Side-chain substitutions in a minibinder against the YfeS WGR domain

A phenylalanine on a beta strand, flanked by an isoleucine and a threonine, marked the binding site on the WGR domain of YfeS, an uncharacterized Escherichia coli protein. Acidic residues and lysines elsewhere in the site offered charged partners to an 89-residue minibinder. All structures and binding outcomes described here were computed, and none was measured.

Target sequence: MKKRFIYHDEKSNKFWWIDYEGDSLAVNYGKVGSIGKFQTKEFDNEEQCLKEASKLIAAKMKKGYQEDPKFNFMDRYY

Starting binder: VADRRFFLYDAQDEGGFQRLNRRQFRRAIRRARRALRRNGRPRWEPYREDADPDLSADSINFRFEFDGRTFYLFGSARRRDELLAALDA

Backbone model:
């Protein structure tokens, strides 16, 4: 499952992208236009991975990140 | 999709990173190994833990150049020995 988020205000233009599947997840985040940073985590099982991914997504949305449909558009080129 | 533990990011591709299946991982490893032979030493960029306070993760990534493009191959630090063995093979 891939989800892509953006945070945008007067001073900030940041991205947060997540891929979670089975028992592992990865995130890529930073300023739009930069490569950002990469983190990945593996779990003992799929349930724990999904729980953590859901927690991370909820936390980003609470901070004002919004899922951006044009990042979904960009997936078609990779 | 048996071998979906590693990811590749092309620094010049705005499409972002991709989770690798077994074939894609083997291809990324071949390219990384060719870059290592060309340069004589690996470029390792250890992850800095302070970058995302919401994510508690332990990961490792390798930066390499192939065909004039910069790539990042990354995964969980628990896979460090597997990745190093593949790069040394």
């Amino acid at each position: 499952m891939k989800k892509r988020f953006i945070y945008h205000d007067e001073k900030s233009n940041k991205f947060w992208w997540i891929d979670y599947e089975g028992d592992s997840l990865a995130v890529n985040y930073g300023k739009v236009g930069s490569i950002g940073k990469f983190q990945t985590k593996e779990f003992d099982n799929e349930e724990q991975c999904l729980k953590e991914a859901s927690k991370l997504i909820a936390a980003k949305m609470k901070k004002g990140y919004q899922e951006d449909p044009k990042f979904n558009f960009m997936d078609r080129y990779y | 999709v048996a071998d979906r533990r590693f990811f590749l990011y092309d620094a010049q591709d705005e499409g972002g990173f991709q989770r690798l299946n077994r074939r894609q991982f083997r291809r990324a490893i071949r390219r990384a190994r060719r870059a290592l032979r060309r340069n004589g030493r690996p470029r390792w960029e250890p992850y800095r833990e302070d970058a995302d306070p919401d994510l508690s993760a332990d990961s490792i990534n390798f930066r390499f150049e192939f065909d004039g493009r910069t790539f990042y191959l990354f995964g969980s630090a628990r896979r460090r020995d597997e990745l190093l063995a593949a790069l040394d093979a």

Below, residues belong to the binder unless assigned to the target. At the start, the strand residues Y9, Y72 and F74 gathered around target F38, while F7 and F17 lay against target D19 and A26. The loop arginines R4, R5 and R19 paired with target E21, D23 and D19, respectively, and R78 and R79 with target E42. Each round modified the running best, initially this design.

In round 1, under Y9->V and A51->Q, predicted affinity held steady. The smaller valine on the first strand still reached target I35 and F38, suggesting that a ring was dispensable there. Loop residue 51 left target Y29 and K37 to hydrogen-bond with target Q39. Neither substitution was kept.

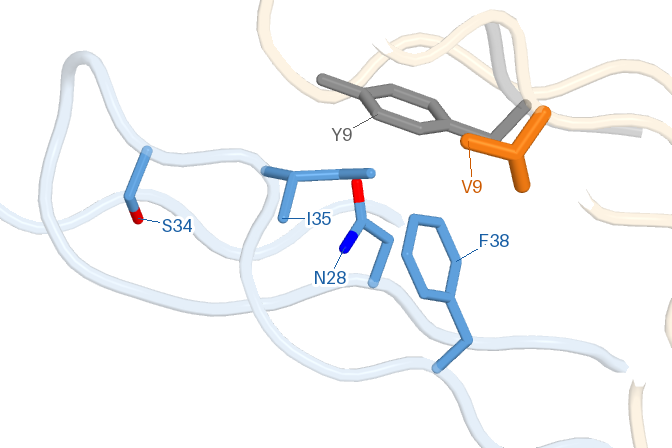
Y9->V beside target N28, I35 and F38, with the old side chain gray, the new one orange and target residues blue. Each close-up shows one of several predicted models, with close polar atoms joined by dashes; the text follows the consensus of the predictions, so the two can differ.

In round 2, modelled binding by the Y9->F, G15->R, S56->P and F74->A variant trailed that of the running best. F9 added target N28 and R15 reached target R76, but proline gave up the backbone hydrogen bond to target K41, and alanine on the third strand lost target T40. These losses may have outweighed the gains, and the variant was dropped.

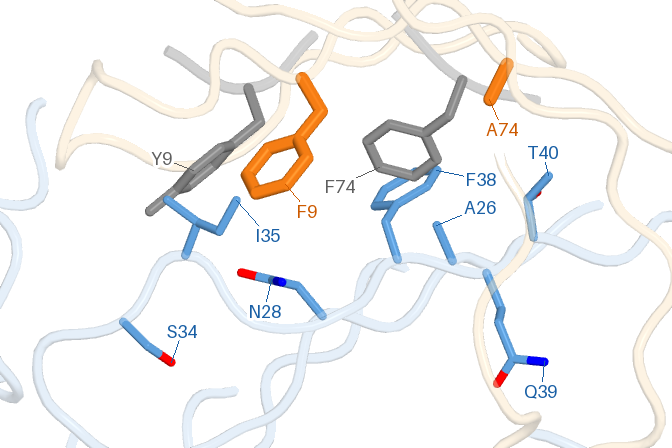
Y9->F and F74->A near target N28, I35, F38 and T40.

After G16->M, S56->G, A57->L and F74->Y in round 3, the binder was predicted to bind as before. In a shifted pose, methionine extended from its loop to target W17, F71 and R76, and L57 stayed against target Q39. Perhaps offsetting the added packing, G56 lost the bond to target K41 and Y74 lost target T40. The starting design remained in place.

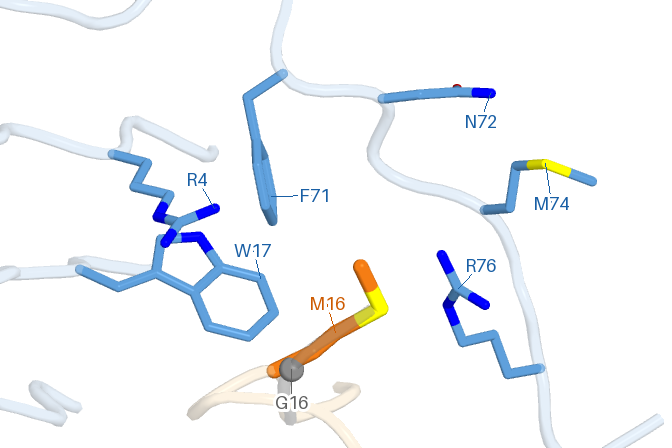
G16->M near target W17, F71 and R76.

In round 4, the model suggested that G15->M and R48->Q left affinity slightly higher than before. Where glycine had only grazed the target, the flexible, nonpolar methionine lay against target W17, F71 and F73, and its backbone bonded to target K2. Q48 merely brushed target K37, so methionine was the more plausible contributor, though it was not tested alone. Both were carried forward.

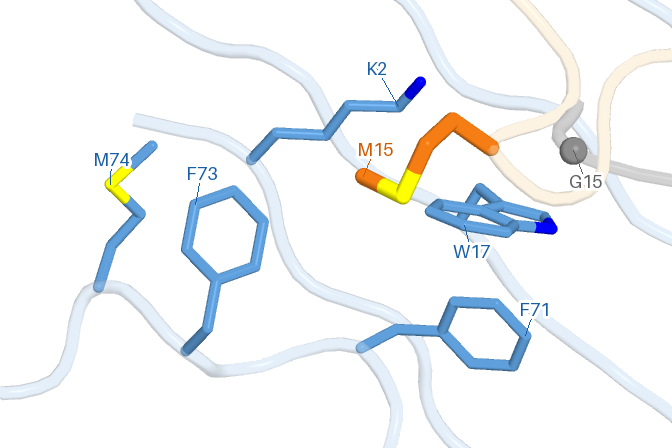
G15->M among target K2, W17, F71 and F73.

In round 5, Q18->D and R79->Y were expected to lower affinity sharply. No reliable complex emerged, so the new contacts could not be read. Tyrosine removed the charge that had paired R79 with target E42, and aspartate added negative charge to a loop serving an acidic patch. Either could have been responsible, and both were discarded.

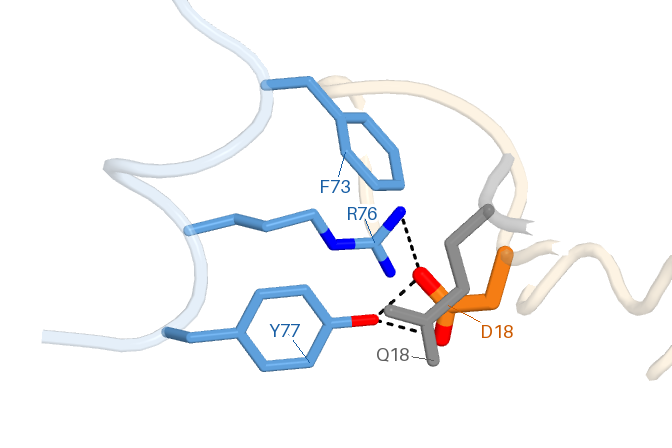
Q18->D with target F73, R76 and Y77.

The F17->A and R19->Q changes of round 6 seemed to hurt predicted binding badly, and the binder could not be placed with confidence. F17 had covered target K2, W17, D19, A26 and N28, while R19 had joined target D19 by a salt bridge and target S24 by hydrogen bonds. Removing bulk and charge together probably deprived this loop of its hold. The variant was rejected.

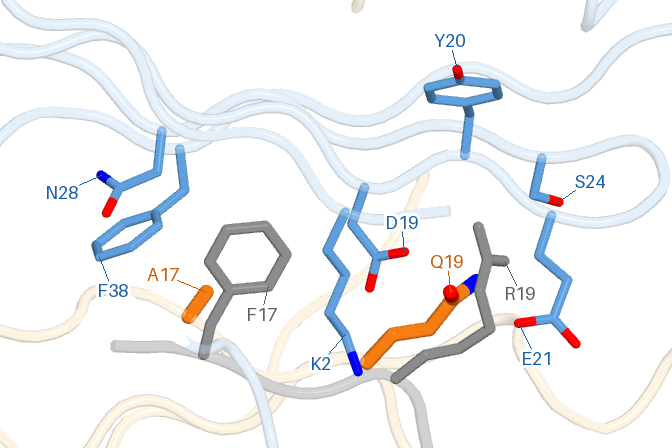
F17->A and R19->Q with target D19, E21, S24 and N28.

In round 7, under M15->G and A51->E, computed affinity went down. E51 formed a salt bridge with target K37, where alanine had made little contact with anything, but glycine surrendered the aromatic packing of M15 and its backbone bond to target K2. The new charge pair apparently did not compensate, and M15 and A51 stayed.

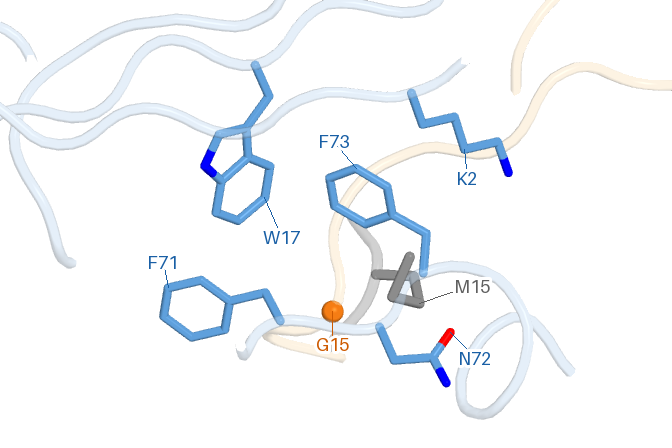
M15->G near target K2, W17, F71 and F73.

In round 8, predicted binding by the Y9->F, M15->R, F17->T and Q48->R variant resembled that of the running best. R15 and T17 shed their predecessors' packing, although T17 retained the backbone bond to target K2, and R48 had no lasting partner. F9 additionally reached target F73 and R76, which may have balanced the losses. Nothing was adopted.

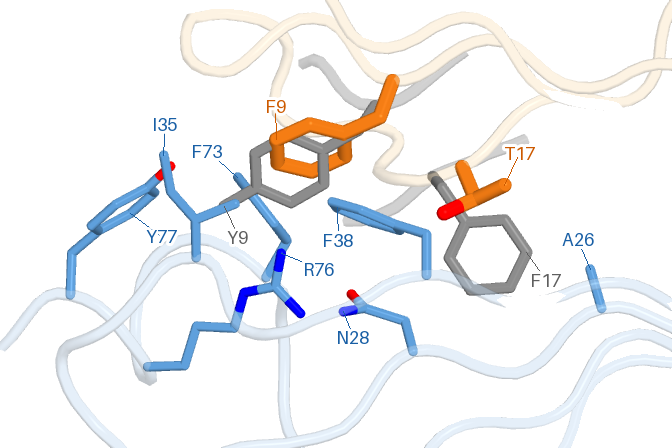
F17->T and Y9->F near target N28, I35, F38, F73 and R76.

After A51->E and R78->A in round 9, the binder was expected to bind much as before. E51 again paired with target K37 and also leaned on target Y29, while shortening R78 ended its contact with target E42. The effects may have cancelled, or both may have been small. The running best was unchanged.

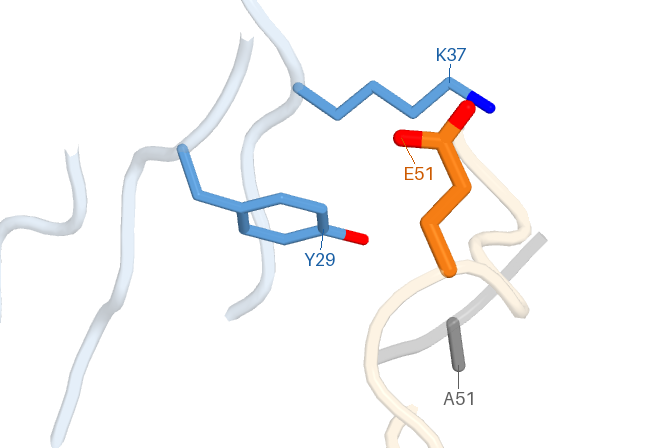
A51->E beside target Y29 and K37, with the old binder superimposed on the new pose.

In round 10, the model suggested that A2->S, Y9->L and F17->P left affinity higher than before. Leucine preserved the packing against target I35 and F38 and added target N28. Proline covered less than phenylalanine but kept target W17 and N28 and the backbone bond to target K2. Because its ring restricts the backbone, it may have steadied the loop. S2 made no lasting contact. All three were carried forward, their separate contributions unresolved.

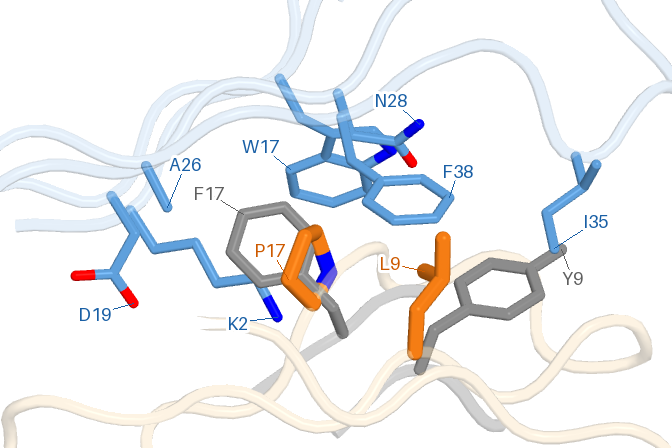
F17->P and Y9->L among target W17, N28, I35 and F38.

In round 11, M15->G and F62->L were expected to leave affinity intact. Glycine lost the packing against target F71 and R76, and the backbone bond at this position moved from target K2 to target W17. Residue 62, on the second strand, stayed out of the interface. A new salt bridge from D13 to target R76 may have compensated, and the value of M15 appeared to depend on its surroundings. Neither substitution was retained.

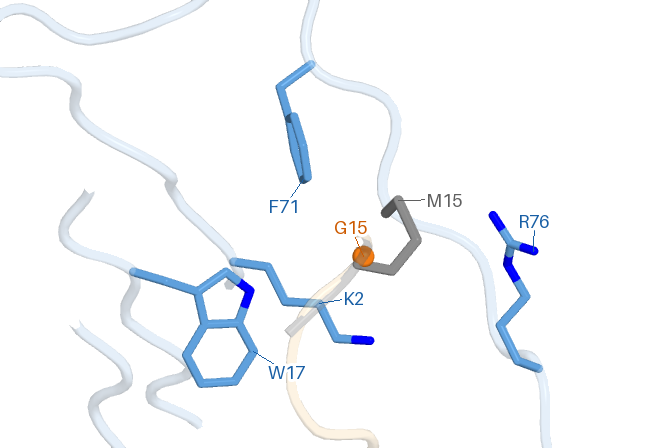
M15->G beside target K2, W17, F71 and R76.

The R4->N, L9->M and R19->H changes of round 12 seemed to hurt modelled binding severely. Histidine still hydrogen-bonded to target S24, but the salt bridges from R19 to target D19 and from R4 to target E21 disappeared, and M9 lost target I35. Asparagine and a mostly neutral histidine were probably poor replacements for arginines facing this acidic patch. The variant was set aside.

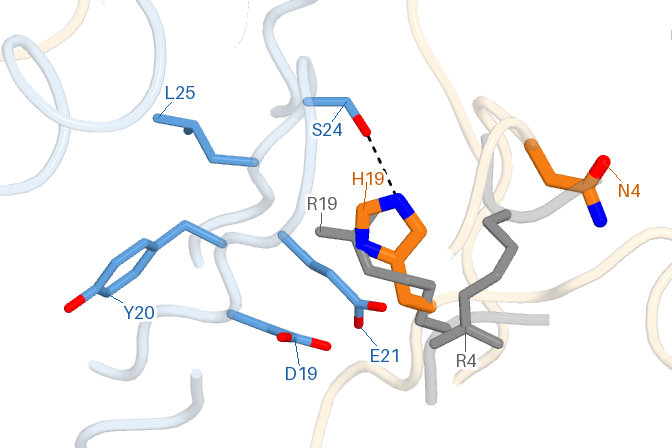
R19->H and R4->N near target D19, E21 and S24.

In round 13, under F7->W, Q24->R, S59->T and S76->A, predicted affinity went up. Tryptophan on the first strand kept the packing against target D19, A26 and T40, extended it to target L25, and hydrogen-bonded to target T40. Its larger ring carries an NH donor that phenylalanine lacks, a plausible but unisolated source of the gain. T59 preserved serine's contacts with target Q39 and T40, A76 largely withdrew from target E42, and the helical R24 had no stable target partner. All four entered the running best.

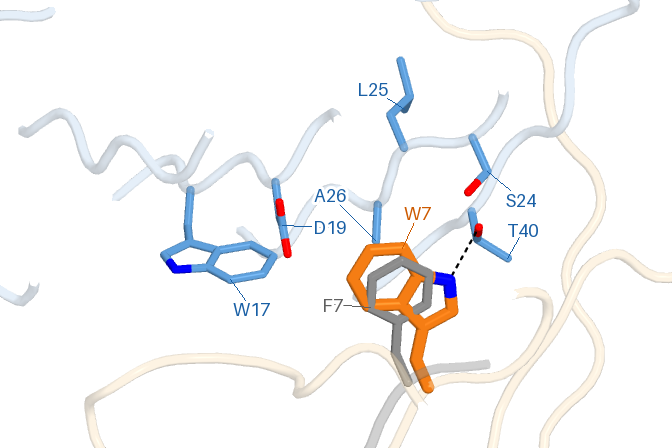
F7->W beside target D19, L25, A26 and T40.

In round 14, computed binding by the W7->Y, A76->P and R78->A variant fell behind that of the running best. Tyrosine bonded to target S24 instead of target T40 and no longer reached target L25. P76 settled against target T40 and E42, but A78 forfeited a salt bridge to the latter. Since R78->A had been tolerated in round 9, suspicion fell more on the other substitutions, although the background differed. None was kept.

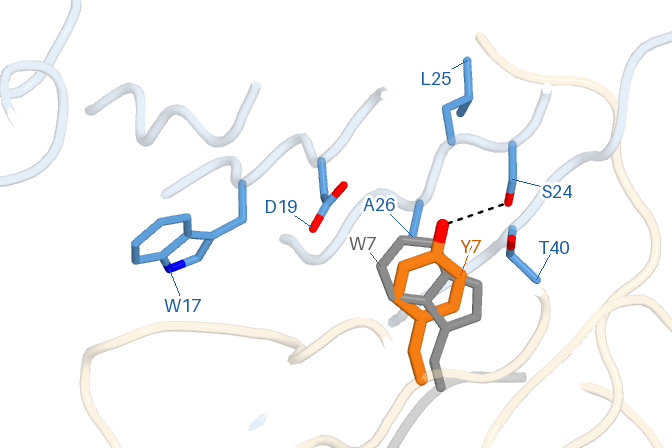
W7->Y near target S24, L25, A26 and T40.

After L9->Y and T59->S in round 15, the binder was predicted to bind more loosely. Tyrosine touched target I35 as well as target F38, but residue 59 on the second strand moved its hydrogen bond from the backbone of target T40 to that of target F38. W7 also exchanged its bond to target T40 for one to target D19. These reversions may have disturbed the fit between the sheets, so L9 and T59 stayed.

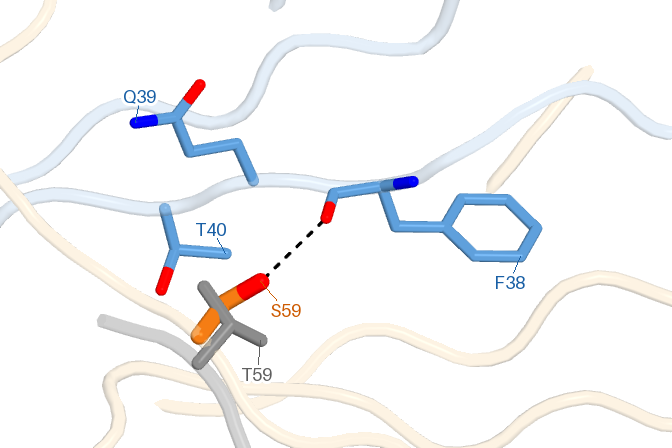
T59->S alongside target F38, Q39 and T40.

In round 16, the model suggested that P17->V, Y72->I and R79->Y left affinity far lower than before. Valine only skimmed target W17 and N28, where proline had packed, whereas I72 retained target I35 and F38. Y79 replaced the salt bridge to target E42 with a hydrogen bond, and R5 lost its pairing with target D23. Looser loop packing and weaker charge complementarity were plausible causes, and the variant was dropped.

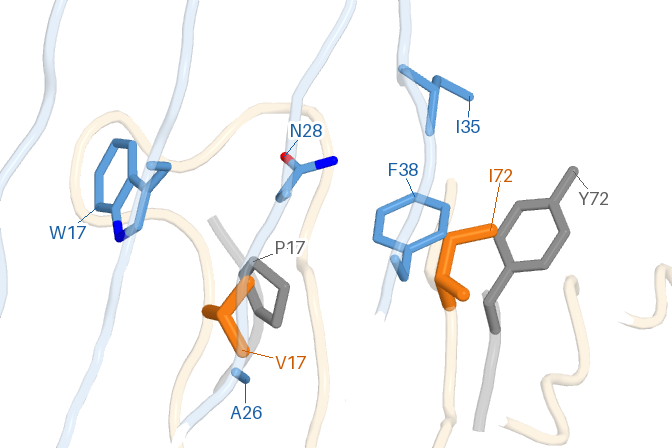
P17->V and Y72->I near target W17, N28, I35 and F38.

In round 17, P17->I, Y72->D and A76->S were expected to lower affinity greatly. With no dependable pose, only the old contacts offered clues. Y72 on the third strand had rested against target I35 and F38, a nonpolar surface where burying aspartate would be costly, and isoleucine removed proline's constraint on the loop. Serine at 76 had been present in earlier running bests and was less suspect. All three were discarded.

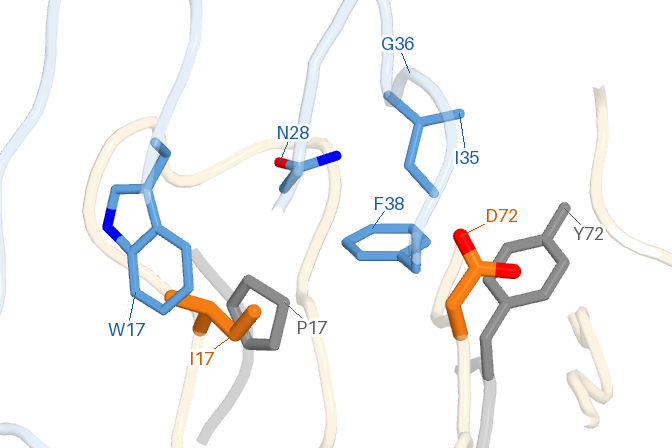
P17->I and Y72->D with target W17, N28, I35 and F38.

The W7->F, P17->F, Q48->R and T59->S changes of round 18 seemed to hurt predicted binding. F7 lost target D19 and L25 and the hydrogen bond to target T40, S59 lost its packing against target Q39, and R48 scarcely reached target Y29. F17 covered more of the target than proline had, but this broader contact apparently failed to repay the losses. The reversions were not adopted.

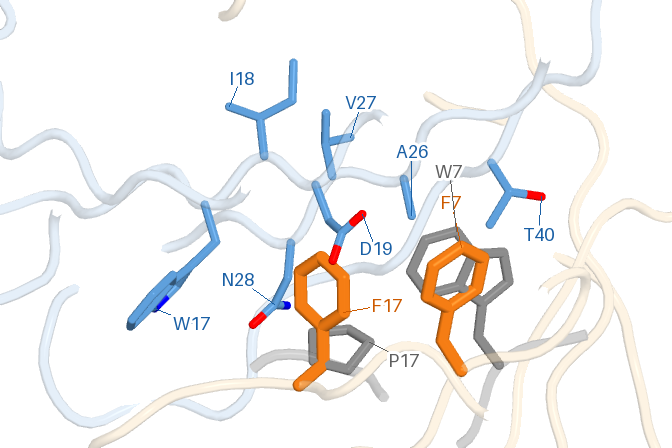
P17->F and W7->F among target W17, D19, A26, N28 and T40.

The best design overall came from round 13 and carried A2->S, F7->W, Y9->L, G15->M, F17->P, Q24->R, R48->Q, S59->T and S76->A. It had a confidently modelled interface and was predicted to bind far better than the starting design.

Final binder: VSDRRFWLLDAQDEMGPQRLNRRRFRRAIRRARRALRRNGRPRWEPYQEDADPDLSADTINFRFEFDGRTFYLFGAARRRDELLAALDA

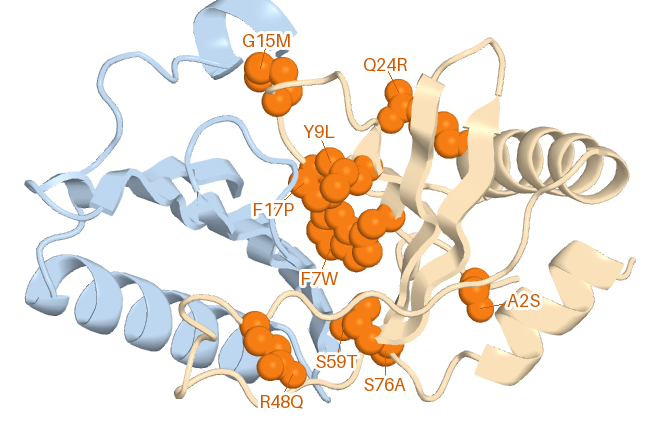
The whole final complex, with the target pale blue, the binder pale orange and side chains that differ from the start as orange spheres.

Taken together, the predictions favored a largely nonpolar binder sheet against the target's strands: tryptophan at 7 for packing and hydrogen bonding around target A26 and T40, leucine at 9 and aromatic rings at 72 and 74 around target F38, and threonine at 59 beside target Q39. Near target W17 they favored proline at 17, with a smaller and less consistent preference for methionine at 15. Because substitutions always came in groups, these individual preferences remained inferences.

Around that core, the predictions favored positive charge facing the target's acidic residues, especially R19 against target D19 and R79 against target E42, whereas an added pairing with target K37 brought no evident benefit. The changes to avoid were those recurring in the variants predicted to bind worst: loss of arginine at 19 or 79, and a beta-branched hydrophobic residue at 17 combined with loss of the ring at 72.